Researcher: The target is a malectin domain-containing protein from the PVC group: MRSYKIPTGLSAHTQPPGTGIAIISTGAKESSISFARNLVISGTNSEKAIASLPMDNALLKSHFPDHSGFVHVIPLKQGVYDISLVILNDYYVAKNPYPLPIFEIKAGETVYLGEVFLSSGKADSIYEINNQADRDLALVEAANPDLNKSDVTIRVIKP

The starting minibinder is: MEFETELDGKRLKIDILGSDIYEDNGDEVVDAHAFVDASDGDEHDLIIRKRGDRVMVADFMKIKLFFLTKDSPKTEEERFIYDLAEIIVEAVKQ

The two are predicted to dock like this:
């Protein structure tokens, strides 16, 4: 699944067995093509990336009017996942060494995990994790009017 | 822009999410951000910058960065990435 576009036609009845839906947003104060950051999701104890979520990127039209950022809707098999910040600059692309929290997905759930927001530019990857559920779910609902809001679990990731 | 093509015996589904073409110090620069799904299940999340005949490709899924020209690839991976980047750059320019 592509992480940058909010899918249409999302409903509880379209999930494969053993799958849940994660809703997470990313954001940053600045974006630049020569300085880009993504969140990368992998299973715990796995180096293999399963999703890549843009945070800042001047080539992509932000979902928000006042900063670079995106709401991501990601079907995931039930399980436990790591999040990594991956940074591109003119010289390298690499995982940031600071640990990010893990999260769990249960089959059949739709869970809002929060906003990961980068308040510092460049190589200082100082982040906040915020509850922006009202803002973010409004965008998901605009693309998916049949989504039942009461079925979304709010479980913001704790650092 | 989304399209399909074939490279190295694999069908590729390419989604160009954003791009730009501009001039910098007399050089044409093509920037692109693209997702690529291969028929063998391999996935790429690419940022590409082509400046003149030089190509930078960053792959966020593989956590790799390439600096390539037409004749520089020394491995099958580098050849594949260079050819893929050229396909995407040509699609951006159309």
């Amino acid at each position: 699944m592509r992480s940058y576009k909010i899918p249409t036609g999302l409903s509880a009845h379209t999930q494969p067995p053993g799958t849940g839906i994660a809703i997470i947003s990313t954001g940053a104060k600045e974006s630049s093509i020569s300085f880009a950051r993504n969140l990368v999701i992998s299973g715990t104890n796995s180096e293999k990336a399963i999703a890549s979520l843009p945070m800042d990127n001047a080539l992509l039209k932000s979902h928000f009017p006042d900063h670079s950022g995106f709401v991501h809707v990601i079907p995931l098999k039930q399980g436990v996942y790591d999040i990594s910040l991956v940074i591109l600059n003119d010289y390298y692309v690499a995982k940031n060494p600071y640990p990010l929290p893990i999260f769990e997905i249960k089959a059949g759930e739709t869970v809002y995990l929060g906003e990961v927001f980068l308040s510092s530019g460049k190589a200082d990857s100082i982040y906040e994790i915020n509850n922006q559920a009202d803002r973010d779910l409004a965008l998901v609902e605009a693309a998916n009017p049949d989504l039942n809001k009461s079925d979304v679990t709010i479980r913001v990731i704790k650092p | 822009m989304e399209f399909e093509t074939e490279l190295d015996g694999k069908r590729l589904k390419i989604d160009i999410l954003g791009s730009d073409i501009y001039e910098d110090n007399g050089d044409e620069v093509v920037d692109a951000h693209a997702f690529v799904d291969a028929s063998d299940g391999d996935e790429h999340d690419l940022i590409i910058r082509k400046r003149g005949d030089r190509v930078m490709v960053a792959d966020f899924m593989k956590i790799k960065l390439f600096f390539l020209t037409k004749d520089s690839p020394k491995t099958e991976e580098e050849r594949f990435i260079y050819d893929l980047a050229e396909i995407i750059v040509e699609a951006v320019k159309q």

How does it sit?

Modeller: Mainly on its strands. Binder Ile47, Ala58, Phe60, Ile63 and Leu65 cover a largely hydrophobic target patch around Val86, Leu88 and Val93. Binder Asp45 hydrogen-bonds to target Asn38 and Ser52, and binder His33 to target Asn57, while binder Leu17 rests against target Tyr4. All structures and outcomes here are computed predictions about the interface, not measurements.

Researcher: Does F35L enhance affinity over the start?

Modeller: No, predicted affinity is comparable. Leucine in strand 3 meets target Arg2 as phenylalanine does, so the ring seems dispensable here, although some packing on target Ile33 and Tyr91 is lost. The start remains the template, the design we build on.

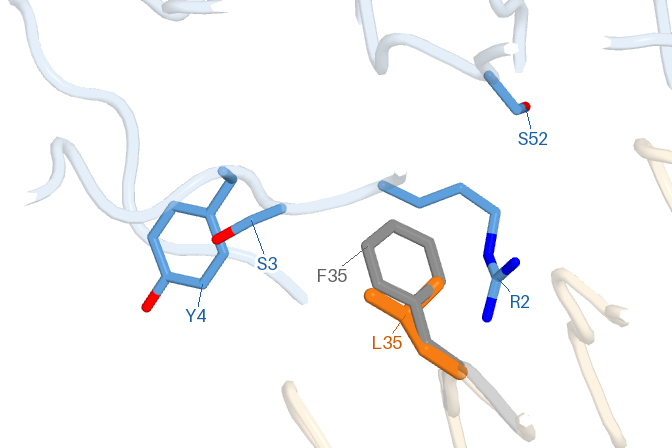
F35L near target Arg2 and Tyr4, with the old side chain gray, the new one orange and target residues blue. Throughout, dashed lines are the polar contacts of just the one model drawn; the text goes by what most predictions agree on, which may be fewer bonds.

Researcher: Does H33N weaken or strengthen the association?

Modeller: It is predicted to strengthen it. Asparagine in strand 3 keeps the hydrogen bond to target Asn57 and the contact with Leu59, but leaves Leu60. A compact amide may fit this polar site better than a ring. H33N joins the template.

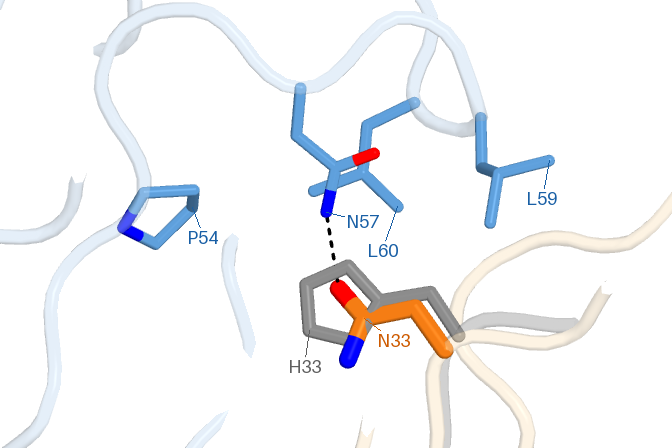
H33N near target Asn57, Leu59 and Leu60.

Researcher: Does L17S retain, exceed or fall short of the template's binding?

Modeller: It retains it, as modelled. Serine in strand 2 still meets target Tyr4, suggesting leucine's bulk adds little. The template stays.

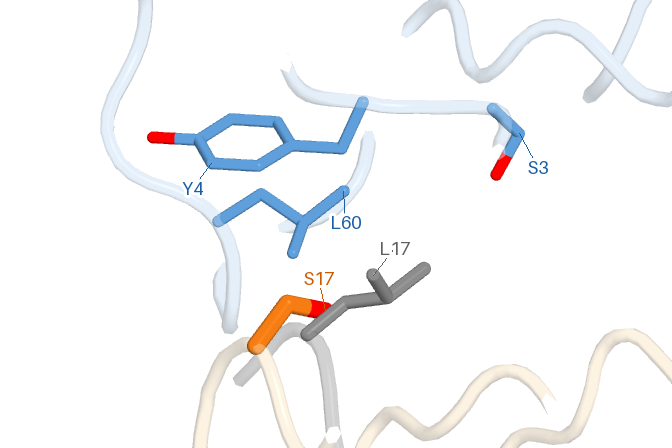
L17S near target Ser3, Tyr4 and Leu60.

Researcher: Is L17M/D59Y/F67N a help, a hindrance or neither?

Modeller: A predicted hindrance, so it is dropped. Methionine keeps the contact with target Tyr4, while binder positions 59 and 67 lose glancing contacts with target Val93 and Asp90, respectively. Binder Arg49 even gains a salt bridge to that aspartate, so the contacts don't explain the decline.

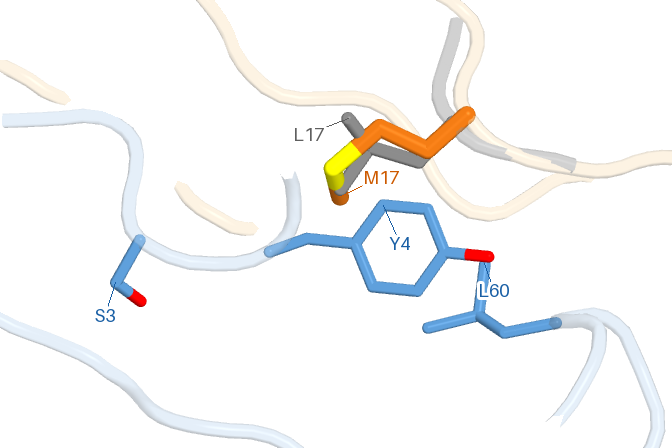
L17M near target Ser3, Tyr4 and Leu60.

Researcher: Does E2K/A32L/D37E show enhanced affinity?

Modeller: No, computed affinity is comparable, and the template stands. Binder positions 2 and 37 have no stable target contact before or after, and position 32 only grazes target Leu59, which probably explains the tolerance.

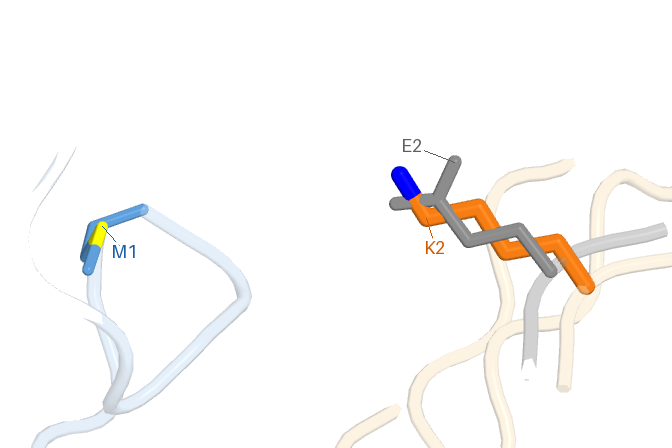
E2K with target Met1.

Researcher: Does A32S/F60M weaken or strengthen the association?

Modeller: It strengthens it in the prediction. Binder Ser32 grazes target Leu59, like alanine. In the binder's loop, Met60 keeps phenylalanine's contacts with target Asn38, Val86 and Leu88 but loses Ala36, and binder Ile63 now reaches target Val86. Flexible methionine may let its neighbours settle, though neither substitution is tested alone. Both carry forward.

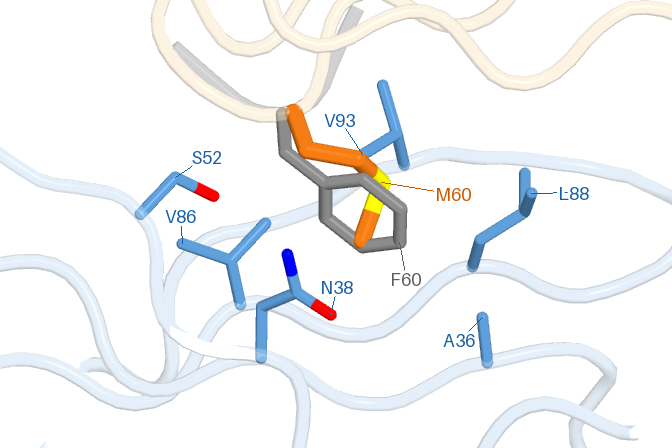
F60M near target Asn38, Val86 and Leu88.

Researcher: Does D20N/D45T/I63L retain, exceed or fall short of the template's binding?

Modeller: It is predicted to fall far short, and is discarded. Binder Thr45 lacks aspartate's hydrogen bonds to target Asn38 and Ser52. Binder Leu63 keeps target Val86 but loses Val93, Ala94 and Lys95, while position 20 still only brushes target Leu59. Binder Asn33 also loses its hydrogen bond. Both polar pairing and side-chain shape could be responsible.

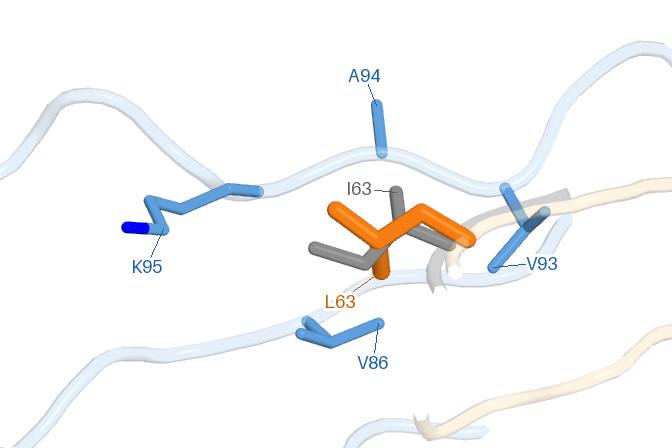
I63L near target Val86, Val93, Ala94 and Lys95.

Researcher: What is your verdict on L17I/D20R/E43N: help, hindrance or neither?

Modeller: A help to predicted binding. Binder Ile17 pairs its backbone with target Ser3 as well as Tyr4, and its packing extends to target Ser3 and Leu60. Beta-branched residues favor strands, which may encourage that pairing. Binder Arg20 lies more fully against target Leu59, while binder Asn43 gives up a hydrogen bond to the backbone of target Met1. Target Arg2 leaves binder Phe35 for binder Met1, Ile16 and Ser19. The three substitutions share the credit and enter the template.

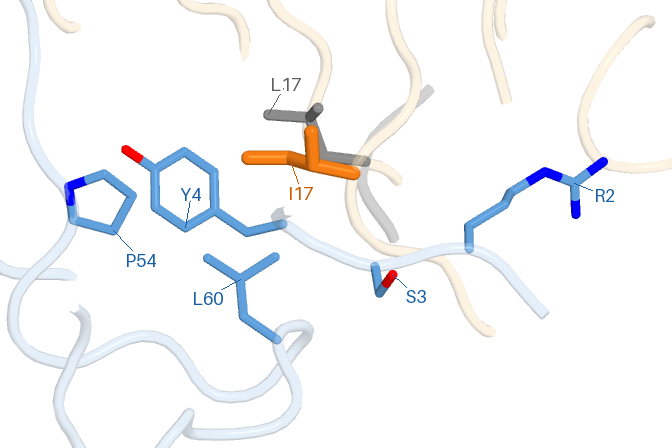
L17I near target Arg2, Ser3, Tyr4 and Leu60.

Researcher: Does N33I/A58Q/I63Y enhance affinity?

Modeller: No, predicted affinity is greatly diminished, and the template stays. The binder cannot be placed reliably, so its new contacts are unknown. Isoleucine cannot make asparagine's side-chain hydrogen bond to target Asn57, glutamine may crowd target Leu88, and tyrosine may be too large beside target Val86 and Val93.

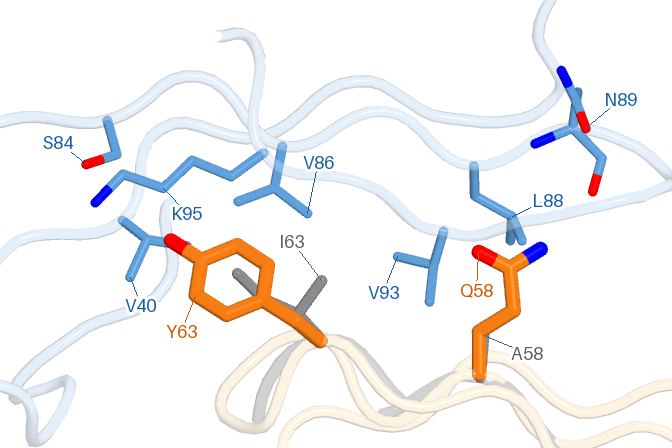
I63Y and A58Q laid onto the template's pose, near target Val86, Leu88 and Val93.

Researcher: Does I16Y/I17F/D45R weaken or strengthen the association?

Modeller: It weakens it greatly, as modelled, and is not kept. Binder Tyr16 only skims target Arg2, binder Phe17 loses the backbone pairing, and binder Arg45 loses the hydrogen bonds to target Asn38 and Ser52. Target Arg2 also loses its hydrogen bonds to binder Ser19, Ala91 and Val92. The bulkier residues plausibly disrupt both sites.

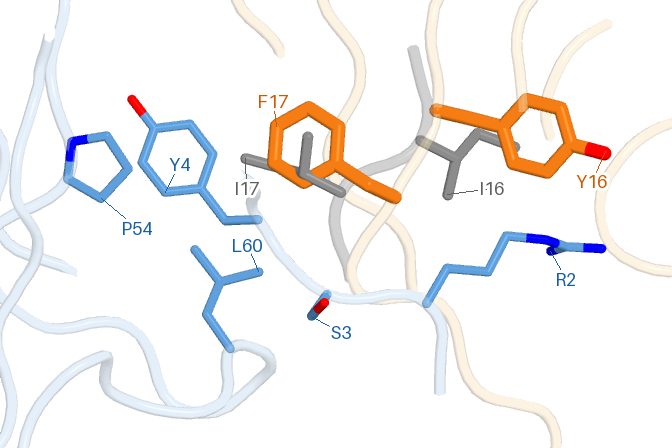
I17F and I16Y near target Arg2, Ser3 and Tyr4.

Researcher: Does F67W retain, exceed or fall short of the template's binding?

Modeller: It is expected to retain it. Phenylalanine in strand 6 has no lasting target contact, and tryptophan just brushes target Asp90, so the position seems peripheral. The template is unchanged.

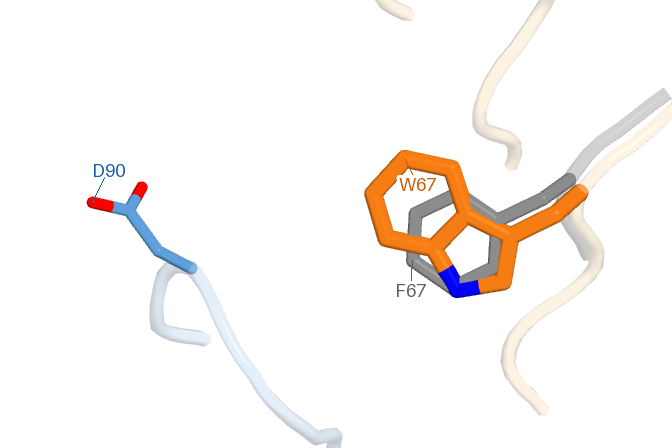
F67W with target Asp90.

Researcher: Is M1T/G18A a help, a hindrance or neither?

Modeller: A large predicted hindrance, so neither is kept. Binder Thr1 loses methionine's contact with target Arg2. Binder Ala18 packs more closely than glycine against target Leu59 and Leu60, but the backbone of binder Ala91 and Val92 releases target Arg2. The added methyl may shift strand 2, or the missing methionine may matter more.

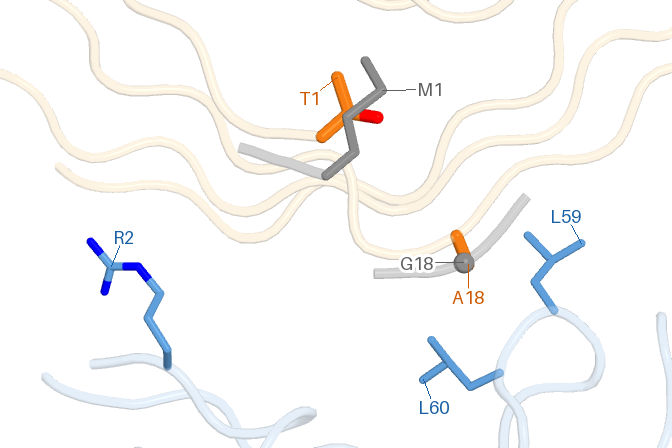
G18A and M1T with target Arg2, Leu59 and Leu60.

Researcher: Does I17E/Q94R show enhanced affinity?

Modeller: No, computed affinity is much diminished. Binder Glu17 gains a salt bridge to target Arg2 but loses the backbone pairing and the packing against target Ser3 and Leu60. Binder Met1, Ile16 and Ser19 all let go of that arginine, and position 94 has no stable contact either way. The charge pair seems a poor exchange for these contacts. The template stands.

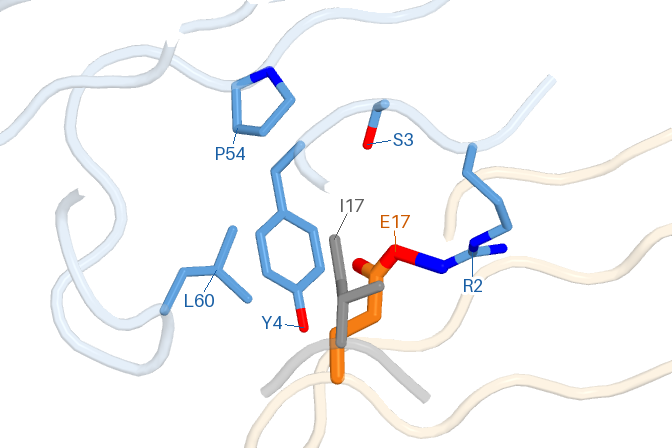
I17E near target Arg2, Ser3, Tyr4 and Leu60.

Researcher: Does M1V/I47S weaken or strengthen the association?

Modeller: It is predicted to weaken it sharply, and is dropped. In strand 4, binder Ile47 lies against target Phe35 and Leu88, whereas serine scarcely reaches the leucine, probably leaving a gap in the hydrophobic packing. Binder Val1 also holds target Arg2 only loosely, and binder Asn33 loses its hydrogen bond, so the cause may be shared.

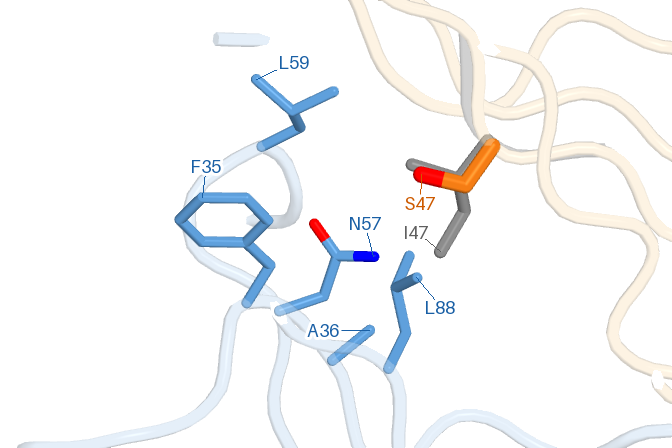
I47S near target Phe35 and Leu88.

Researcher: Does S19V/L65I retain, exceed or fall short of the template's binding?

Modeller: It falls short in the prediction, and the template stays. Binder Val19 touches target Arg2 but lacks serine's hydrogen-bonding hydroxyl, and the binder's helix loses its backbone bonds to that arginine. Binder Ile65 keeps target Tyr92 and adds Val93, apparently without making up the loss.

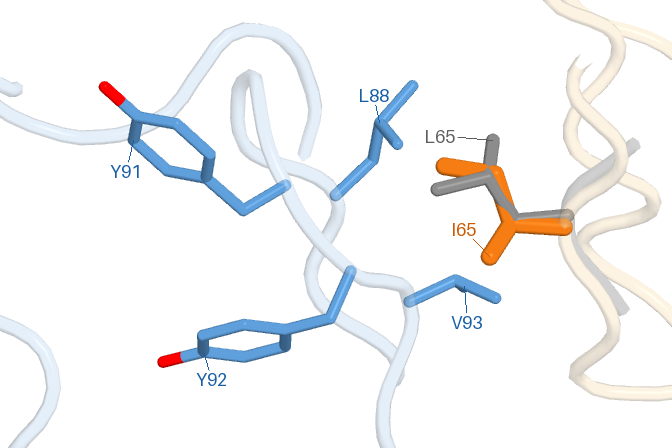
L65I near target Tyr92 and Val93.

Researcher: Which design is best overall?

Modeller: The one carrying L17I/D20R/A32S/H33N/E43N/F60M, which has a confidently modelled interface and far better predicted binding than the start: MEFETELDGKRLKIDIIGSRIYEDNGDEVVDSNAFVDASDGDNHDLIIRKRGDRVMVADMMKIKLFFLTKDSPKTEEERFIYDLAEIIVEAVKQ

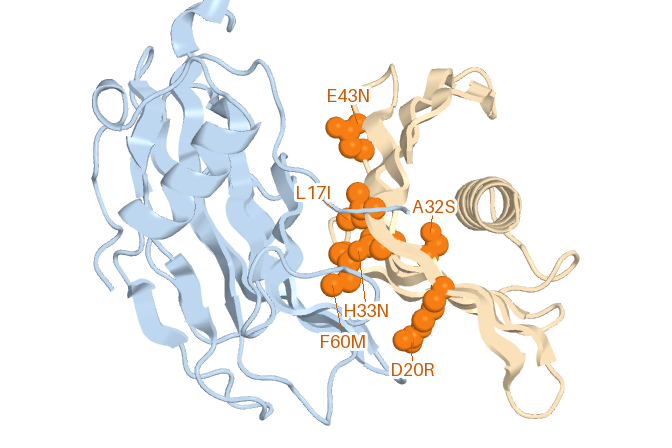
The final complex, with the target pale blue, the binder pale orange and side chains that differ from the start as orange spheres.

Researcher: What does this target want from a binder?

Modeller: The predictions favor three features, though most evidence comes from combined substitutions. The first is a strand paired with target Ser3 and Tyr4, with isoleucine at binder position 17, glycine at 18 and a long side chain at 20 against target Leu59. Nearby, binder Met1, Ile16, Ser19 and the helix backbone surround target Arg2.

The second is short polar side chains: binder Asn33 for target Asn57, and binder Asp45 for target Asn38 and Ser52.

The third is fitted hydrophobic cover around target Val86, Leu88 and Val93, with isoleucine at binder positions 47 and 63, small alanine at 58 and flexible methionine at 60.

The predictions disfavor designs that put phenylalanine or glutamate at binder position 17, remove hydrogen bonds at 19, 33 or 45, shorten 1 or 47, or reshape 63. An added salt bridge or packing contact need not improve predicted binding, especially when these features are lost.